# Designing a minibinder against a bacterial HMA domain

A phenylalanine, the last residue but one in the chain, offers a large aromatic ring at the edge of this target's binding site. The target is a bacterial HMA domain-containing protein, and the site lies mostly on its β-strands. Nothing was measured in the lab: every structure and outcome here was computed.

Target sequence: MTKVVLSVPAIDCEHCEHAVTTALHPLAGVQSVKVDIEAKLVHLEFDEGQLSLAKVKSVLAEEDYPVESVATFR

Starting minibinder, 83 residues: MKKRRRRRRRRKKRAEREERERQRQFYLYMAAFRNEIEENGGKISEEEMREFVANAREQFPDPELAEEAINELRRIYQEAQRQ

This is the structural model for those sequences.
Amino acid sequence: MTKVVLSVPAIDCEHCEHAVTTALHPLAGVQSVKVDIEAKLVHLEFDEGQLSLAKVKSVLAEEDYPVESVATFR
Amino acid sequence: MKKRRRRRRRRKKRAEREERERQRQFYLYMAAFRNEIEENGGKISEEEMREFVANAREQFPDPELAEEAINELRRIYQEAQRQ
């Protein structure tokens, strides 16, 4: 199980939070998604055997929430 | 002379980007630690604290930055224990 923290500068409201969680939760391997609107961060736990970080970034970019930076914790 | 100025400018811009990324990585690391405390009801075990301390040394190869990260982890940990 891999934990990441993603900085996503486009997050600024509850609508953004909903859009991000709706895009990520259905992805196979996602265990949890938590958005911190004030900090513009997404805390994500996922199984790297089912989902790659590259796919996560691609999904968010397609929704107009490009990831600025990532910290990974294994 | 013109060649040396271009190389110096590129190095300065690269150094500035690297410094901003180091600052972001520090911020993200502390955010992960605070989130872990929040997910555990405002507490974190001594074992988890030791893991974050050990991982900080791997995450931040610069010893000064690693020490800064460890000091900040301890400060946050002590604040959480007082609640």

The starting design lay against the strands with its first helix. Each trial modified the running best and was compared with it. Substitutions always refer to the binder.

## 1. Y27R and E38L

The Y27R/E38L variant's affinity was estimated to be lower than that of the running best, the starting design. In helix 1, Y27 had rested against target L41, and E38 had formed a salt bridge with target K34. Leucine cannot pair with a charge, but the variant had no reliable pose, and neither substitution could be singled out.

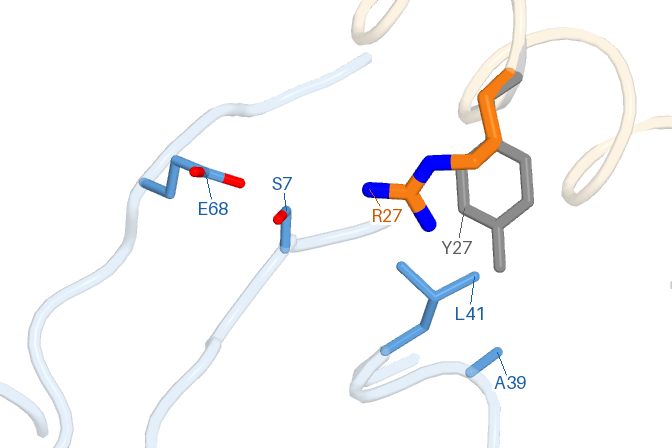
Y27R near target S7, A39, L41 and E68, with the old side chain gray, the new one orange and target residues blue. Here and below, any dashes link polar atoms that lie close in one sampled model; the text counts only contacts that most of the models share.

## 2. K13T and N35L

K13T with N35L was predicted to hurt binding badly. Both sit in helix 1, where K13 had no lasting target contact but N35 hydrogen-bonded to target K34 and lay against H43. No trustworthy complex emerged. The loss of the amide at 35 was the likelier cause, though it was not tested alone.

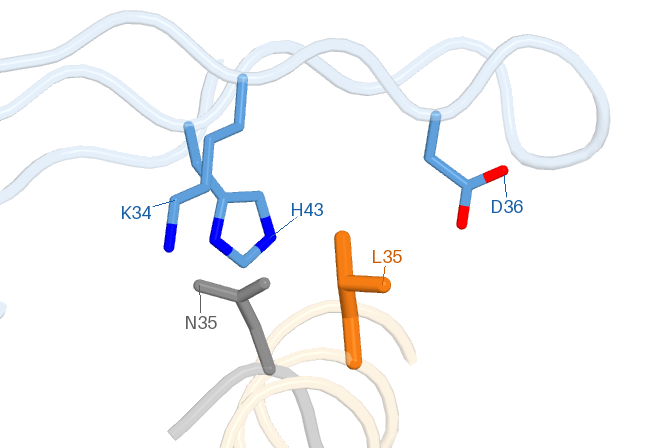
N35L with target K34, D36 and H43.

## 3. R24E and Y27R

Together, R24E and Y27R raised the predicted affinity, and both were carried forward. R24, in helix 1, had formed a salt bridge with target E68 and a hydrogen bond to S69. E24 hydrogen-bonded to both S7 and S69, despite now placing a like charge near E68. R27 only grazed target S7, A39 and L41.

A carboxylate suits a pair of serine hydroxyls, which may have outweighed the repulsion, but the credit belonged to both substitutions jointly. The result also suggested that the setback in trial 1 came from E38L, or that R27 needed E24 beside it.

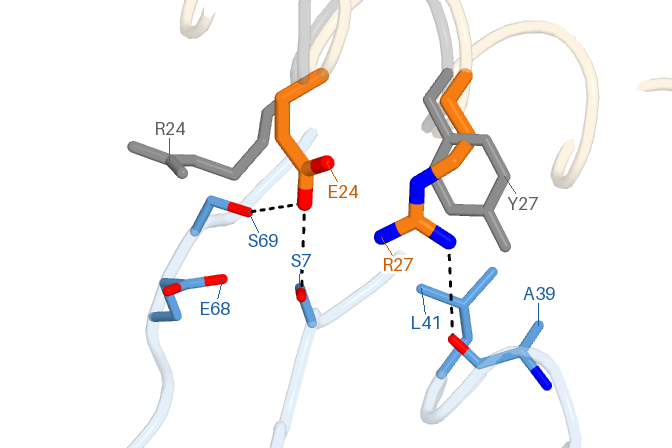
R24E and Y27R with target S7, A39, L41, E68 and S69.

## 4. N35Q

With N35Q in place, modelled binding was weaker than for the running best. Glutamine still lay against target H43, but the hydrogen bond to K34 disappeared, as did binder E38's salt bridge to that lysine. One extra methylene apparently put the amide out of position and disturbed the polar network around K34.

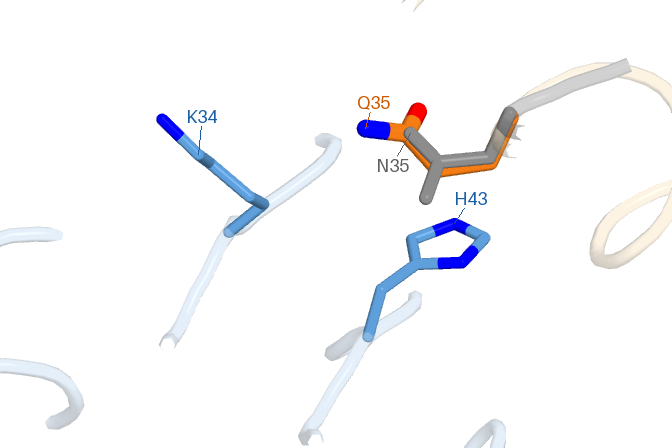
N35Q with target K34 and H43.

## 5. E36K

In our computations, E36K was predicted to leave binding essentially unchanged, and it was not kept. E36, in helix 1, had paired with target K3, whereas the lysine found no steady partner. The salt bridge seemed to be worth little, as is common for charge pairs exposed to water.

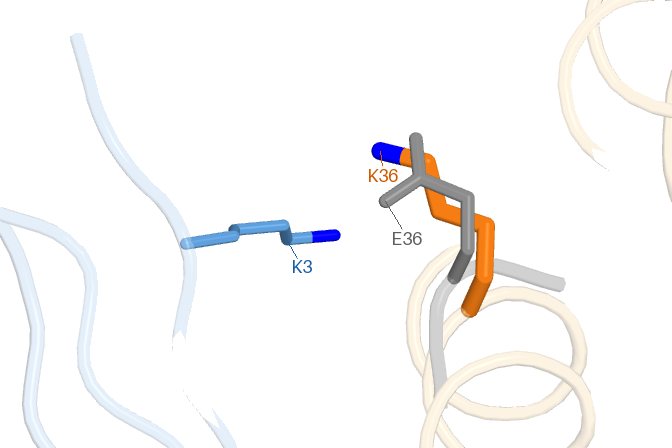
E36K with target K3.

## 6. E24F and L28R

The affinity of the E24F/L28R variant was estimated to be far below that of the running best. L28, in helix 1, had nestled among target L41, S69, V70 and A71. Arginine brought a charge to this largely nonpolar patch, while phenylalanine at 24 could not hydrogen-bond to the serines. Either might explain why no convincing pose was found.

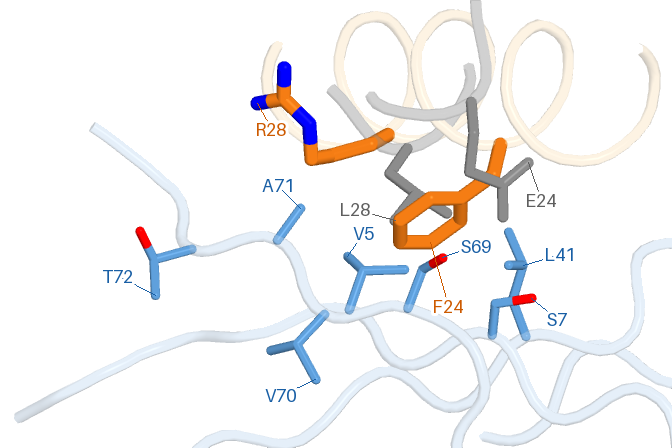
L28R and E24F with target V5, S7, L41, S69, V70, A71 and T72.

## 7. R27P and A31V

Next came R27P with A31V, which sharply weakened predicted binding and left the pose uncertain. Both original residues had touched the target only lightly, R27 at S7, A39 and L41, and A31 at L41 and H43. Proline tends to break a helix, and β-branched valine could have crowded the interface, so helix 1 may have suffered in either way.

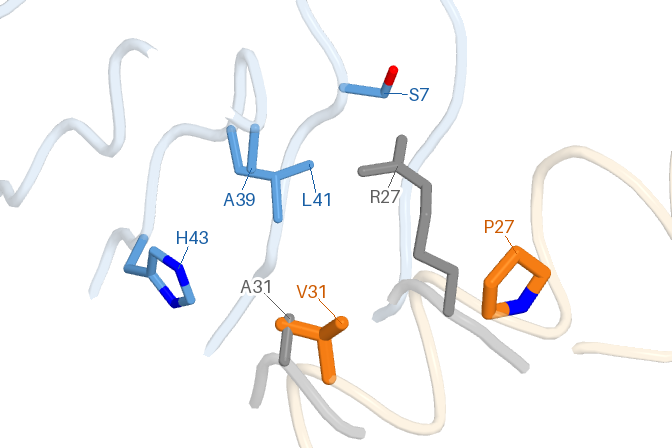
A31V and R27P with target S7, A39, L41 and H43.

## 8. R27M and N55W

R27M with N55W lowered the computed affinity greatly. R27 had merely brushed the target, and N55, in helix 2, had no steady contact with it. The variant could not be placed with confidence. A bulky tryptophan might have obstructed the fit, but the known contacts did not explain so large a loss.

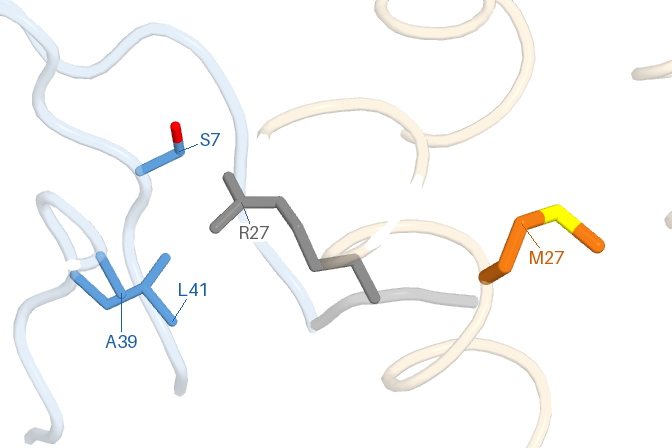
R27M with target S7, A39 and L41.

## 9. A32M

With A32M, predicted binding was stronger than for the running best, and the substitution was kept. In helix 1, alanine had reached only target F73, while methionine lay against K3, V5 and F73. Its long, flexible, nonpolar side chain probably filled space that alanine had left empty.

The surrounding contacts shifted too. Binder Y29 lost touch with F73, but F52 and N55 of helix 2 now met that ring, and L28 gained a contact with target S7.

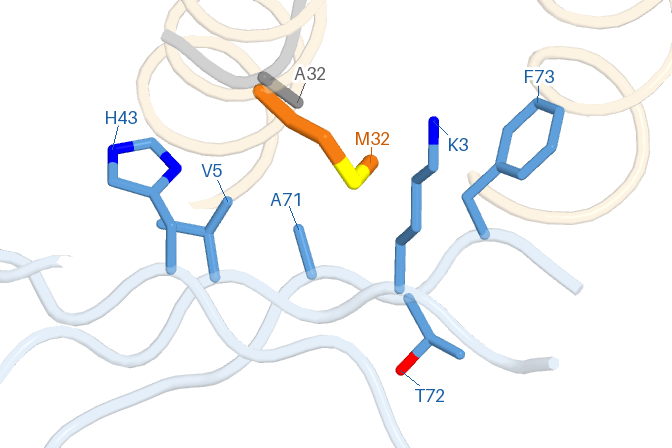
A32M with target K3, V5, H43, A71, T72 and F73.

## 10. E24R and M32R

E24R with M32R was predicted to weaken binding severely, and no dependable pose remained. The pair removed the carboxylate that bonded to target S7 and S69 and put a positive charge beside target K3, V5 and F73. Since the starting design had accommodated arginine at 24, M32R was the stronger suspect, although it was not isolated.

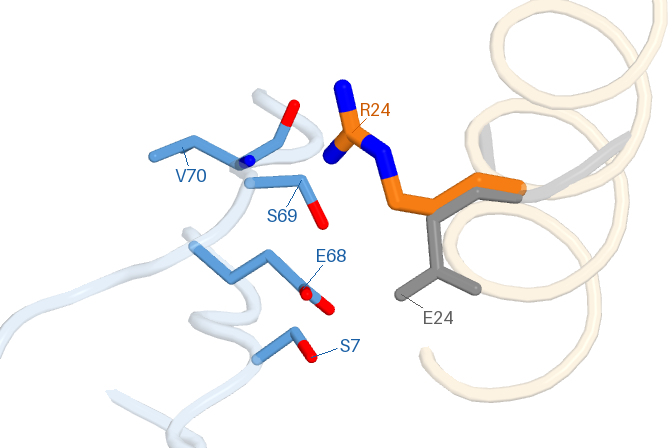
E24R with target S7, E68, S69 and V70, the variant laid onto the earlier design's pose.

## 11. E47R

The E47R variant's affinity was estimated to be close to that of the running best, which stayed as it was. Neither side chain at this helix 2 position made a lasting target contact, which likely explained why reversing the charge mattered so little.

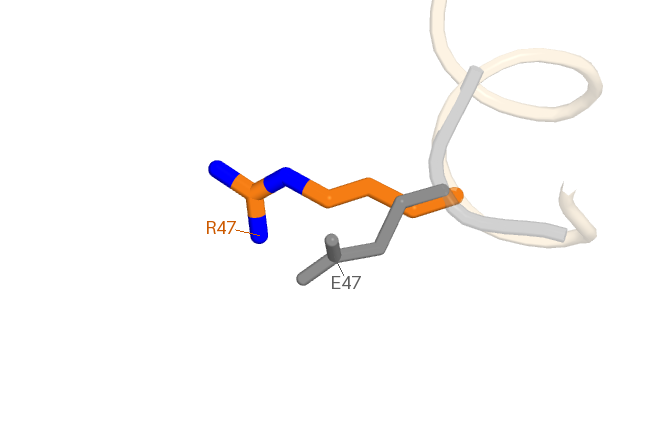
E47R, with no target residue close enough to be drawn.

## 12. E51K

E51K made no real difference to predicted binding and was not adopted. E51, in helix 2, had leaned on target F73, and lysine only skimmed the ring. Neither the sign of the charge nor the closeness of this contact appeared to matter much.

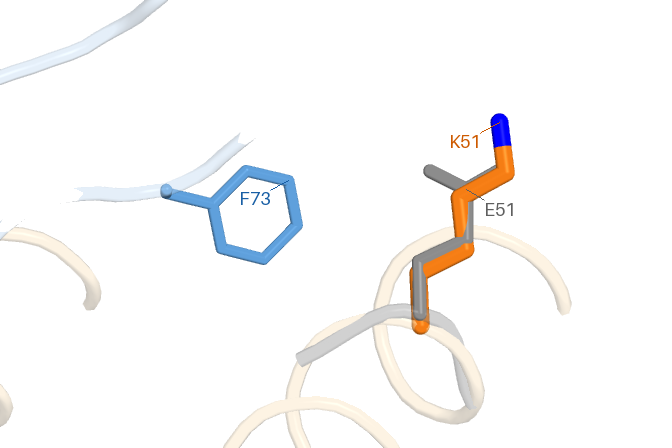
E51K with target F73.

## 13. L28K and M32K

L28K with M32K cut the modelled affinity steeply and gave no credible pose. Binder L28 had covered target S7, L41, S69, V70 and A71, and M32 had covered K3, V5 and F73. Burying two lysines there would cost them their hydration with no acidic partner among those residues, a plausible reason for the combined loss.

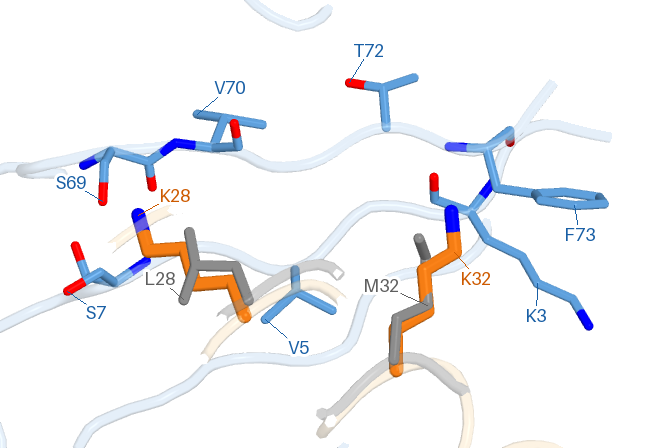
L28K and M32K with target K3, V5, S7, S69, V70, T72 and F73, the variant laid onto the earlier design's pose.

## 14. R7A and V53I

With R7A and V53I in place, computed binding was about the same as for the running best, and neither was retained. Position 7 in helix 1 and position 53 in helix 2 had no steady target contacts before or after, consistent with the lack of effect.

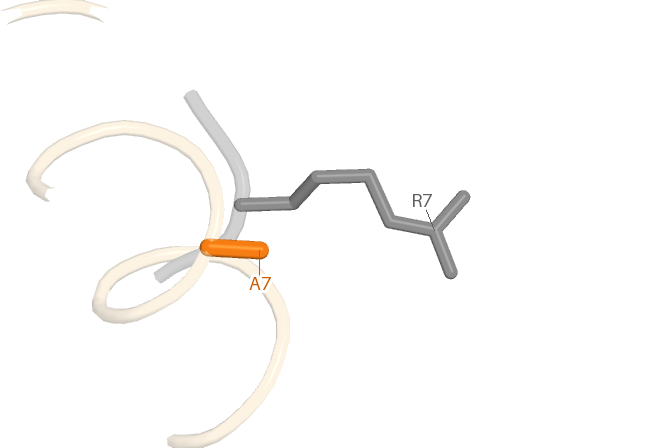
R7A, with no target residue near enough to be shown.

## 15. E51Y

E51Y was predicted to weaken binding. Tyrosine traded the glutamate's contact with target F73 for a hydrogen bond to the backbone of R74, and binder L28 lost its contact with target S7. Because lysine had loosened the F73 contact harmlessly, the likelier problem was a bulky ring nudging the binder out of position.

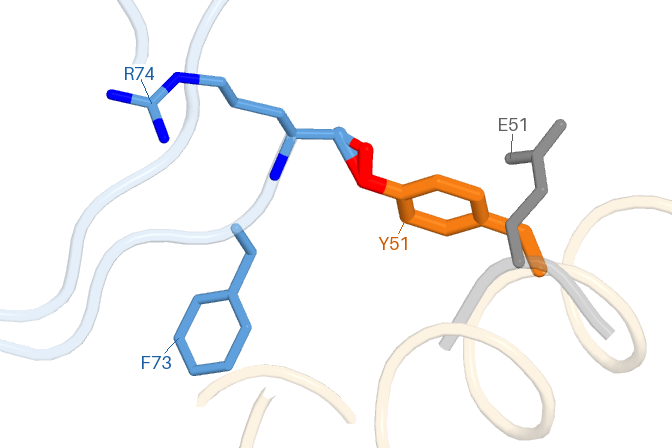
E51Y with target F73 and R74.

## 16. E24W and L28Q

The E24W/L28Q variant was estimated to have much lower affinity than the running best, and its placement was unreliable. Tryptophan replaced the carboxylate that engaged target S7 and S69, and glutamine brought a polar amide to the patch around L41, V70 and A71. As in trial 6, both positions changed at once, so their effects could not be separated.

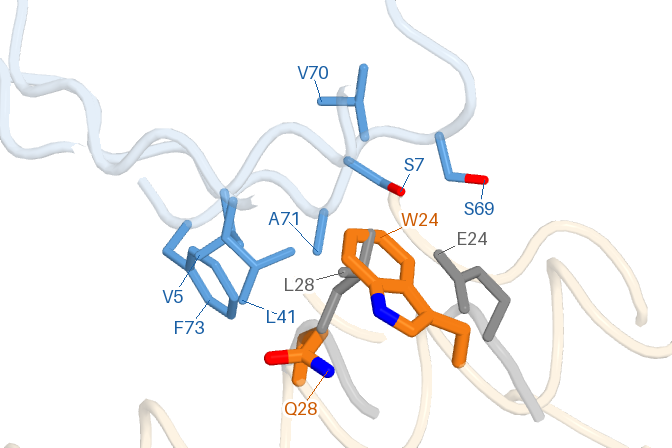
E24W and L28Q with target V5, S7, L41, S69, V70, A71 and F73.

## 17. N35A and E39L

N35A with E39L hurt predicted binding. Alanine still touched target H43 but could not hydrogen-bond to K34. Leucine at 39, also in helix 1, gave up the salt bridge to K34 and gained nothing, and binder E38's bridge vanished too. Stripping that lysine of its polar partners probably accounted for the decline.

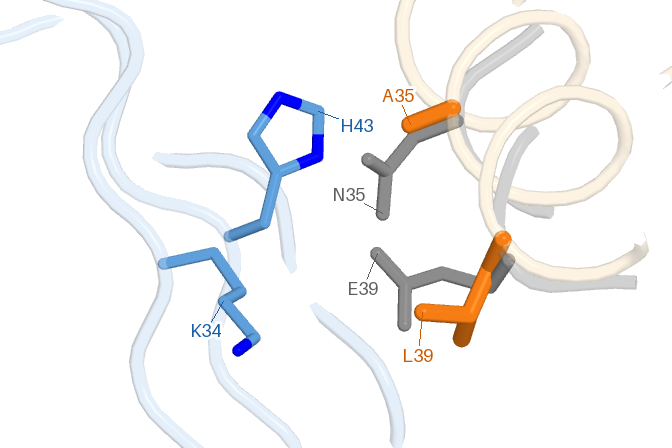
N35A and E39L with target K34 and H43.

## 18. E39F and F52V

E39F with F52V lowered the predicted affinity by a wide margin. Phenylalanine at 39 lost the salt bridge to target K34 and made no steady contact. The smaller V52 still met target F73, while binder N55 left that ring and Y29 returned to it. The lost charge pair, poorer packing around F73, or both could have been responsible.

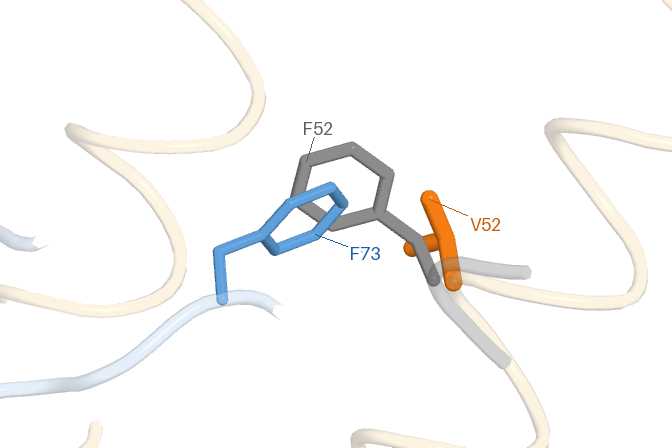
F52V with target F73.

## 19. M1N and Q59E

With M1N and Q59E in place, binding was predicted to be stronger than for the running best, and both were kept. Q59, in helix 2, had only grazed target A71 and T72, whereas E59 hydrogen-bonded to the backbone of T72. A carboxylate is a good acceptor for a backbone NH. Position 1, in a loop, had no steady contact either way, so Q59E was the probable contributor, though it was not tested separately.

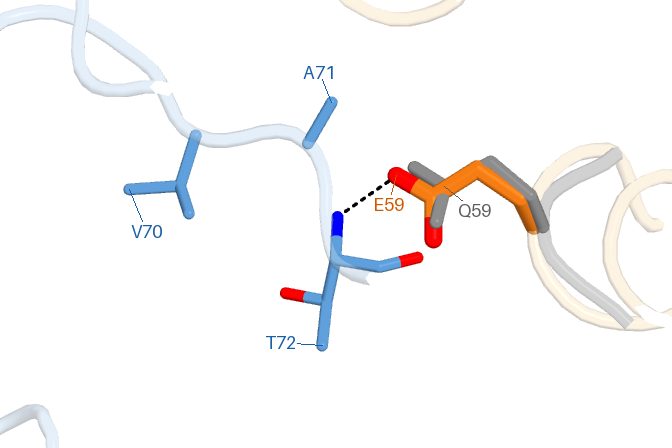
Q59E with target V70, A71 and T72.

## The final design

The best design overall came from trial 19 and carried M1N, R24E, Y27R, A32M and Q59E. Its predicted binding was far better than the starting design's, and its interface was modelled with confidence.

Final sequence: NKKRRRRRRRRKKRAEREERERQEQFRLYMAMFRNEIEENGGKISEEEMREFVANAREEFPDPELAEEAINELRRIYQEAQRQ

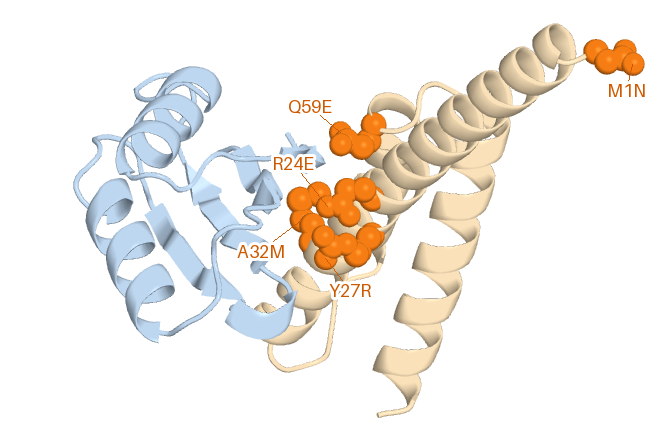
The whole final complex, with the target pale blue, the binder pale orange and side chains that differ from the start shown as orange spheres.

## What this target wants from a binder

The predictions favored a nonpolar center on helix 1: leucine at 28 over target V5, L41, V70 and A71, and methionine at 32 reaching V5 and F73. Helix 2 added F52 and N55 against F73, with N55 and E59 hydrogen-bonding to the backbone of T72.

On either side of that center, the predictions favored well-placed polar groups. Glutamate at 24, introduced together with arginine at 27, engaged target S7 and S69. Asparagine at 35, where even glutamine did worse, joined the glutamates at 38 and 39 around target K34. Binder positions 36, 47 and 51 tolerated charge reversal.

The predictions argued against charged or polar residues at 28 and 32, aromatics at 24, tyrosine at 51, proline within helix 1, shrinking F52, and nonpolar replacements for the partners of K34. Apart from tyrosine at 51, these warnings came from paired substitutions, so they are less certain for any one position.